# Side-chain replacements in a nanobody designed against a CdiI immunity protein

The target was a CdiI immunity protein domain-containing protein from Pseudomonadota, possibly a single domain of it: MTSIERICRDLGLPCGDEFTQDWTYELPEEFRTEEYLNKYILTYSNDNYSESERDLLMQLILDVTNDCLSMGMDTNNEVIVKALDLLSNNHQKHFQLIEYWALDGEPLEDCFALTYKAREIKNKY

The starting binder was this nanobody: QLQLVESGGGLVQAGGSMRLSCAASRNVWYMGVGWHRQAPGKQRELVAKIYLDYTGYADSVKGRFTISRDNTKNTVYLQMNSLKVEDTAVYYCAADILHFGTEYWGQGTQVTVSS

Here is the predicted structure of the unmutated complex.
């Protein structure tokens, strides 16, 4: 059983199969809401997960955070602030994920909604 | 910004094996990375893909081809076994930045399988 399969089982999410190209991105819209984002943030602190599993949970958190921002949610919204604080407080563990979202060298208009904040976190440390 | 460079292609006899490499200029762990091929007169087709813990294969190569990666080298591999003449094609490595639909492509490497 893969780490993704375990996380999906624990959270009650569809986990995909060999034809799933982008697990978090292909997650159905009903699991990409503010309510579910709060659930994922709370789950991240669970002591039963390994560091590699927490990296996958952070990927899920950031993917849904990016969706919320793309749909117009304010960066000062409580759940967005919680997600970004969680990333910032664990930035050393998630450096490669921060680099992915930061897309250094690209103009912001060609980047993710999350890119601006990812760059802020990267530059702070 | 992402550059992909394929290597490892060449001439091989049917039944033989070959390994292709796709070296990326930055970490591609969180991107979907795939091998595609285009035979003369045919449309380019996805052969194999890797994303996180998932791998997928076209039916025509299942059991013969294996995609893998080495994150310390930012390199994705395609191991091709039991090669057939119909596997003759230019093989391309492609990576997709999720959410944008922006694809980065290598220049391709020729694989020629002789009977």
């Amino acid at each position: 059983m893969t780490s993704i399969e375990r996380i999906c089982r624990d959270l009650g999410l569809p986990c995909g199969d060999e034809f799933t190209q982008d697990w978090t991105y292909e997650l159905p819209e009903e699991f990409r809401t503010e309510e579910y984002l709060n659930k994922y943030i709370l789950t991240y602190s669970n002591d039963n997960y390994s560091e590699s599993e927490r990296d996958l949970l952070m990927q899920l958190i950031l993917d849904v955070t990016n969706d919320c921002l793309s749909m117009g949610m304010d960066t000062n919204n409580e759940v967005i602030v919680k997600a970004l604080d969680l990333l910032s407080n664990n930035h050393q563990k998630h450096f490669q994920l921060i680099e992915y979202w930061a897309l250094d060298g690209e103009p912001l208009e060609d980047c993710f909604a999350l890119t601006y904040k990812a760059r802020e976190i990267k530059n702070k440390y | 910004q992402l550059q992909l460079v394929e290597s490892g292609g060449g001439l091989v006899q049917a039944g033989g094996s070959m390994r292709l490499s796709c070296a990326a200029s930055r970490n591609v762990w969180y991107m979907g990375v795939g091998w595609h091929r285009q035979a003369p007169g045919k449309q380019r087709e996805l052969v194999a893909k890797i994303y996180l813990d998932y791998t997928g294969y076209a039916d025509s190569v299942k059991g013969r081809f294996t995609i893998s990666r080495d994150n310390t080298k930012n390199t994705v591999y395609l191991q091709m076994n039991s090669l057939k003449v119909e596997d003759t094609a230019v093989y391309y490595c492609a990576a997709d930045i999720l959410h944008f639909g922006t694809e980065y492509w290598g220049q391709g490497t020729q694989v020629t399988v002789s009977s």

The site combined target helices, carrying W23, Y25, D63 and Y100, with loop stretches around C15 to D22 and L103 to F112. It was rich in acidic and aromatic side chains. Numbering runs sequentially along each chain and follows no antibody scheme.

All structures and binding outcomes here were computed by a model, not measured. Each candidate was built from the current lead, the best design up to that point, and compared with it.

## CDR2 and the target's E18 to W23 stretch

The first candidate carried K49R. The binder's K49 lay against target F19 and Q21 and hydrogen-bonded to the F19 backbone. Predicted binding was essentially unchanged, so lysine stayed. Arginine still touched F19 and moved the hydrogen bond to the Q21 backbone, while binder Y51 lost its contact with Q21. One long, positive side chain apparently served about as well as the other.

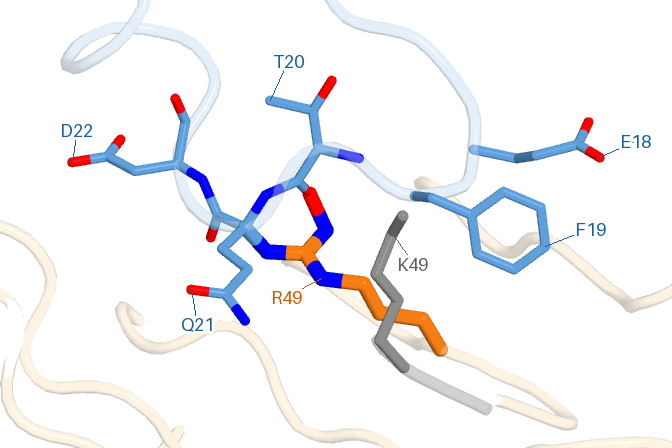
K49R, with the old side chain in gray, the new one in orange and target residues E18 to D22 in blue. The close-ups each come from a single predicted structure, whose polar contacts are dashed; the text follows the consensus of the predictions, so the two can differ.

T55N replaced a binder threonine that only grazed target E18. It made no appreciable difference to predicted binding and was not kept. Asparagine grazed E18 too, suggesting that neither small polar residue contributed much.

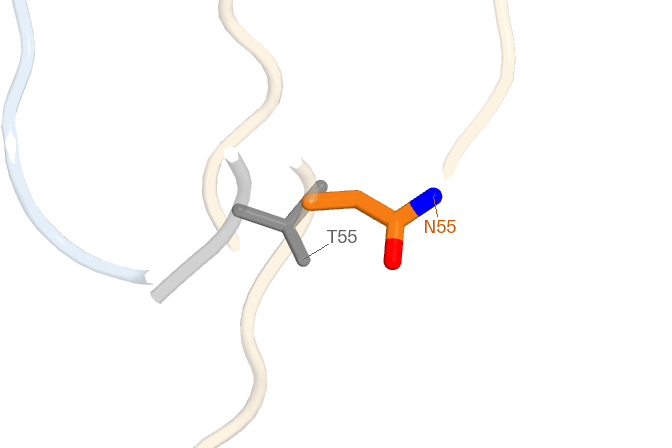
T55N, with no target residue near enough to be drawn.

Y51L altered a binder tyrosine that rested on target Q21, D22 and W23 and hydrogen-bonded to Q59. This candidate was predicted to bind more weakly and was set aside. The model could not place it reliably, so its contacts were unknown. Leucine lacks both the broad ring and the hydroxyl of tyrosine, and either might have mattered.

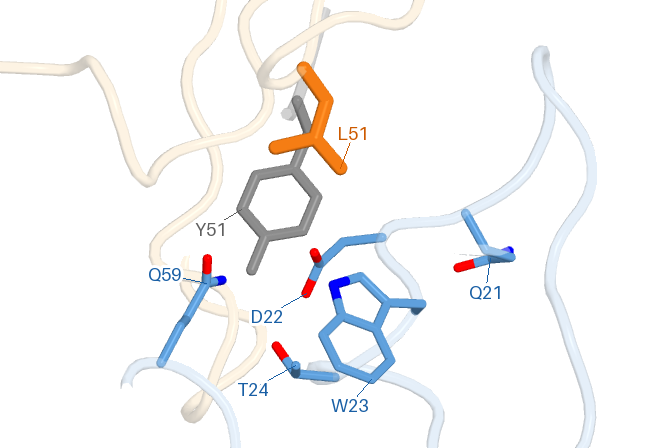
Y51L, shown with target Q21, D22, W23, T24 and Q59.

## CDR3 and the surface around target D63 and F112

In CDR3, H99R replaced a histidine that touched target Y25, D63, W101 and F112, with a hydrogen bond to D63. The replacement was predicted to improve binding, and this candidate became the current lead.

Arginine kept the contacts with Y25 and F112 and formed salt bridges with target D63 and D67. Elsewhere, binder N27 gained a hydrogen bond to the target's Q96 backbone, and binder Y51 and L98 reached target T20 and E26, respectively. Pairing a long, positive side chain with two aspartates probably outweighed the cost of approaching the target's positive R32.

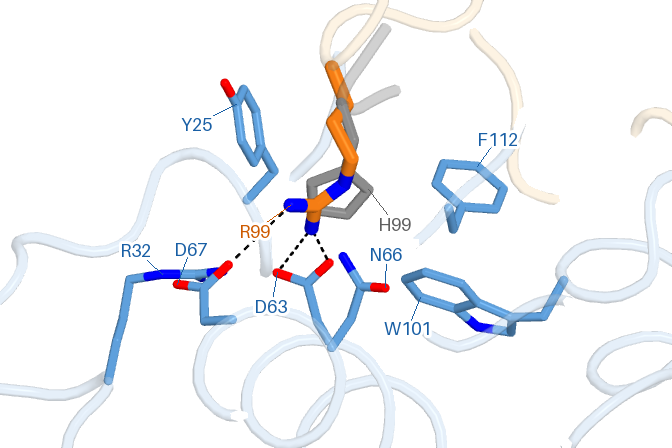
H99R among target Y25, R32, D63, D67, W101 and F112.

R99E reversed the charge of that arginine, the partner of target D63 and D67. Predicted binding was weaker, and arginine stayed. Glutamate still lay against target Y25 and F112, but it brought a negative charge close to D22 and D63. Trading attraction for repulsion was the likely cause.

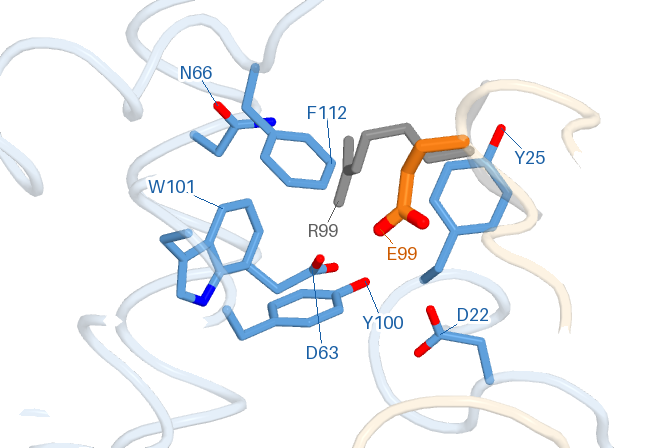
R99E, shown with target residues including D22, Y25, D63 and F112.

D96K reversed another binder charge, at an aspartate that only brushed target Q21. The result was a predicted loss, and the replacement was dropped. Lysine brushed Q21 just as lightly, and binder Y54 lost a contact with target T20. These contacts did not clearly explain the result, but extra positive charge was evidently no general recipe for this acidic target.

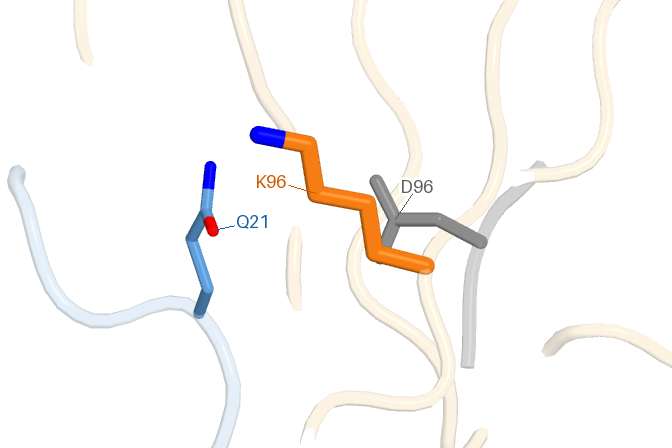
D96K beside target Q21.

F100Y added a hydroxyl to the binder phenylalanine that sat against target C111 and F112. Predicted binding held level, and the current lead was retained. Tyrosine touched F112 but not C111, and binder R26 lost a hydrogen bond to the target's D104 backbone. The hydroxyl found no evident partner, so it seemed to offer nothing over the bare ring.

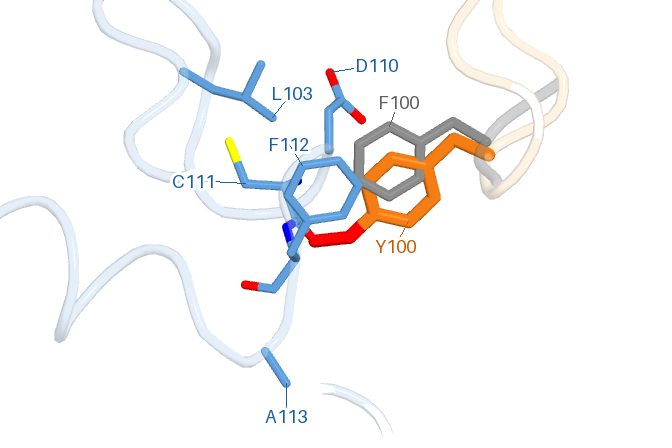
F100Y with target L103 and D110 to A113.

## CDR1 at target Q96, and contacts across the loops

N27S shortened a CDR1 asparagine that touched target Q96 and hydrogen-bonded to its backbone. The candidate was predicted to bind about as well as the current lead, which kept its place. Serine held the contact without the hydrogen bond, while binder N71 gained a bond to Q96 that may have compensated.

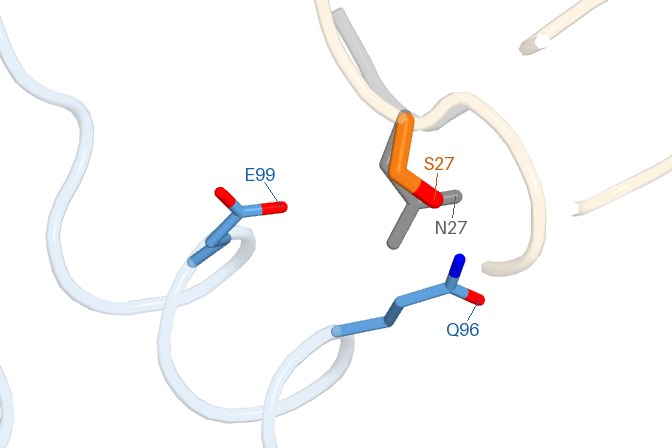
N27S beside target Q96 and E99.

N27R/Y51G/T55A/R99K changed all three binding loops. Binder N27 had bonded to target Q96, Y51 had covered target T20 to W23, T55 had grazed E18, and R99 had paired with D63 and D67. Predicted binding was far weaker, and none of the four was kept. No dependable pose emerged. Removing the Y51 ring was a plausible contributor, given Y51L, but the effects could not be separated.

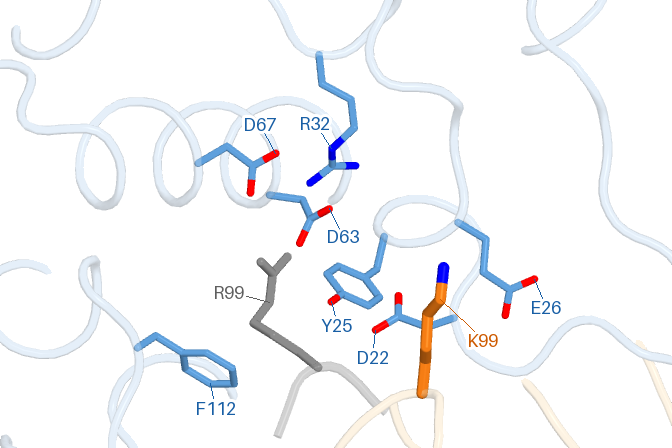
R99K, from the variant laid onto the earlier design's pose, with target residues including D22, Y25, R32, D63 and D67.

## The CDR3 tip and the neighboring loops

R99Y put an aromatic ring in place of the binder arginine that bridged to target D63 and D67 and leaned on Y25 and F112. It was predicted to impair binding, so arginine again remained. The pose was too uncertain to read. A neutral tyrosine cannot form salt bridges, however, and the result fitted a preference for positive charge, as those for histidine and glutamate had.

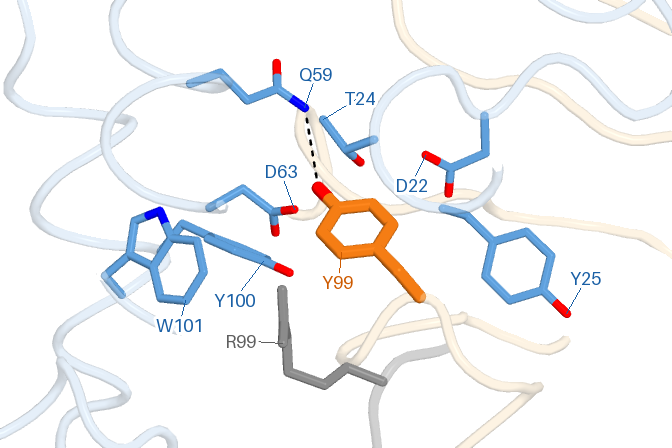
R99Y, shown with target residues including D22, Y25, D63 and W101.

F100L exchanged the binder's ring against target C111 and F112 for a smaller, branched side chain. The predicted gain was large, and the candidate became the current lead. Leucine touched the same two residues. Binder I97 gained a contact with target Y100 and binder N27 a hydrogen bond to target E99, while binder L52 left target I4. A compact hydrophobic group may have let the nanobody settle better than either aromatic ring did.

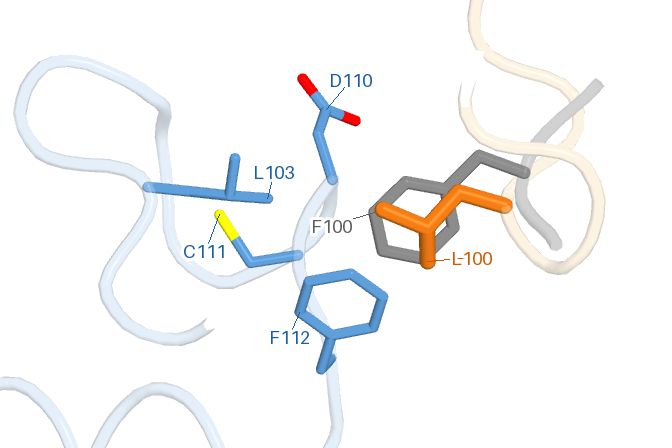
F100L with target L103, D110, C111 and F112.

G32P/G56K/L98P/T102L came next. Binder G32 and G56 had only skimmed target Q21 and E18, respectively. L98 had rested on target D22, Y25 and E26, and T102 had made no lasting contact. This candidate was predicted to bind more tightly and took over as the current lead, with all four replacements.

Both prolines lay against target Q21, binder K56 met target F19, and binder L102 lightly brushed target L103, E106 and D110. Binder R26 also gained a contact with target E99. Proline restricts the backbone and may have steadied the loops, but no single replacement could be credited.

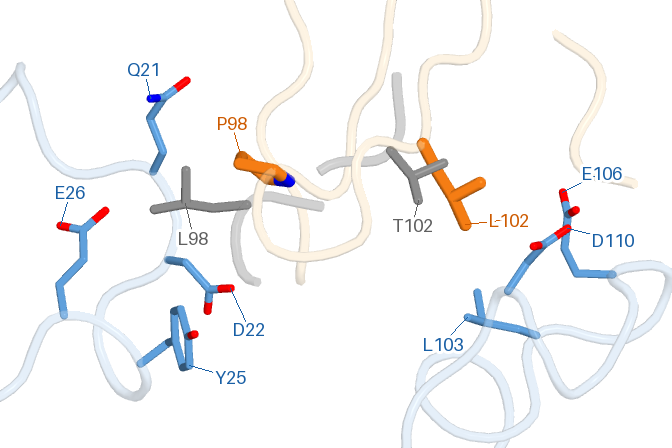
L98P and T102L, shown with target Q21, D22, Y25, E26, L103, E106 and D110.

L100M returned to the binder leucine beside target C111 and F112. Predicted binding weakened, and leucine was retained. Methionine reached the same pair, but binder I97 lost its contact with target L103, and binder Q1 traded a contact with target E106 for a hydrogen bond to the G105 backbone. Hydrophobicity alone seemed insufficient here: leucine's branched shape probably fitted better than a flexible chain or a flat ring.

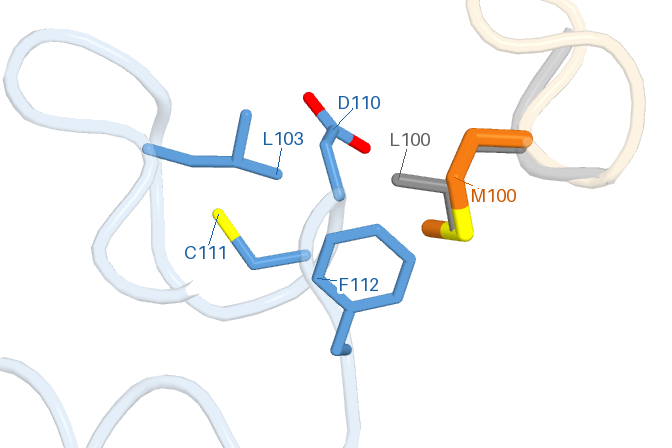
L100M with target L103, D110, C111 and F112.

## The CDR2 tyrosines and the target's N-terminal region

Y51L was tried again, now in a design where the tyrosine spanned target T20 to W23 and hydrogen-bonded to the W23 backbone. The predicted loss was large, and tyrosine stayed. Leucine touched only Q21, and binder Q1, R26 and P32 lost contacts too. The ring therefore seemed to help seat the whole nanobody, beyond covering its own patch.

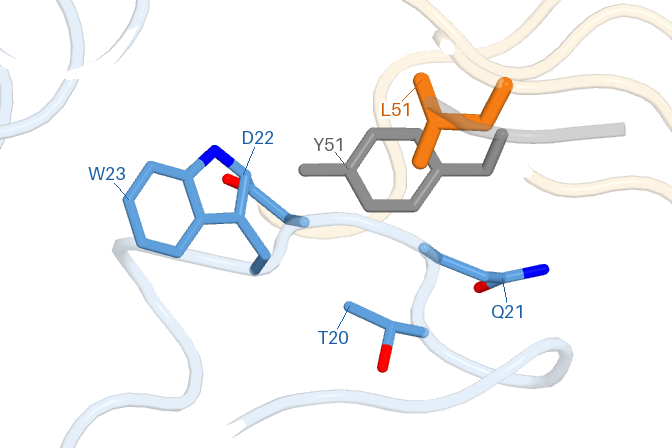
Y51L beside target T20, Q21, D22 and W23.

P32I/Y54G/R99K/L102K again spanned the three loops. Binder P32 had touched target Q21, and Y54 had lain on target I4, G16 and D17, bonding to the G16 backbone. Binder R99 by now paired with target D22 and D63, while L102 lightly brushed L103, E106 and D110. Together the replacements were predicted to impair binding, and the current lead stood.

Isoleucine kept the Q21 contact. Binder K99 formed salt bridges with target D63 and D67, and K102 formed one with E106. Glycine at 54 made no stable contact, however, and binder Y51 lost target T20 and D22. Lost packing in CDR2 may have outweighed the added charge pairing, though this candidate could not isolate the cause.

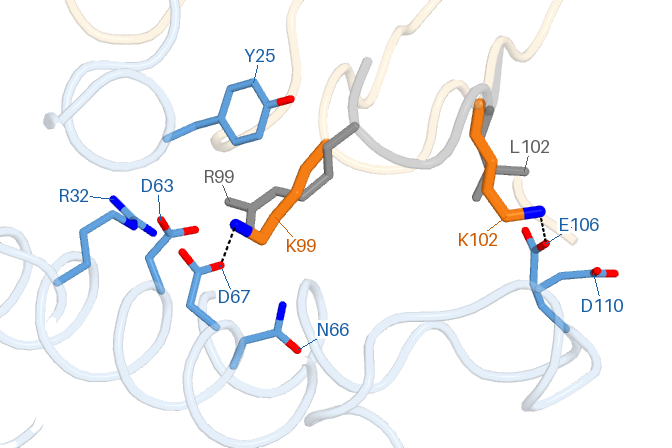
R99K and L102K with target residues including Y25, R32, D63, D67, E106 and D110.

Y54A, on its own, cut back the binder tyrosine that covered target I4, G16 and D17. Predicted binding was much weaker, and the replacement was discarded. Alanine touched only target F19, and binder Y51 lost both its packing and its hydrogen bond at target W23. This suggested that Y54 also helped hold the other tyrosine in place. The contacts did not settle why the combination containing Y54G had suffered less.

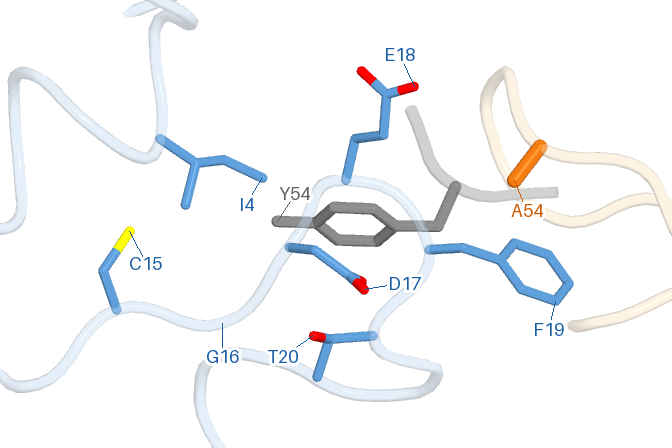
Y54A, shown with target I4 and C15 to T20.

## The whole interface

The best design overall carried G32P/G56K/L98P/H99R/F100L/T102L and was predicted to bind far more tightly than the start, with a confidently modelled interface. Its sequence was: QLQLVESGGGLVQAGGSMRLSCAASRNVWYMPVGWHRQAPGKQRELVAKIYLDYTKYADSVKGRFTISRDNTKNTVYLQMNSLKVEDTAVYYCAADIPRLGLEYWGQGTQVTVSS

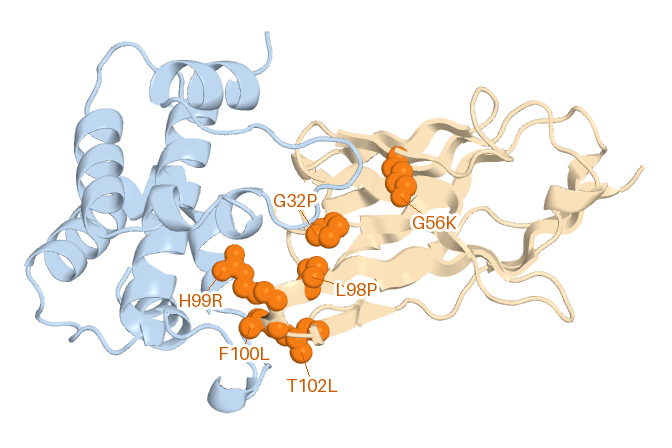
The whole final complex, with the target in pale blue, the binder in pale orange and side chains that differ from the start as orange spheres.

For this target, the predictions favored tyrosines at binder positions 51 and 54, each spreading over several target residues and hydrogen-bonding to the backbone. In CDR3 they favored arginine at 99, reaching the acidic patch around target D63, and a compact, branched leucine at 100 against target C111 and F112. Prolines at 32 and 98, lysine at 56 and leucine at 102 were supported only as a set. Binder Y30 made broad contacts but was never varied, and conservative replacements at 27, 49 and 55 changed little.

The predictions argued against shrinking either CDR2 tyrosine, placing an acidic or aromatic residue at binder position 99, or using a ring or methionine at 100. They favored positive charge at 99, where it met target carboxylates, but not at binder position 96, where lysine found no acidic partner.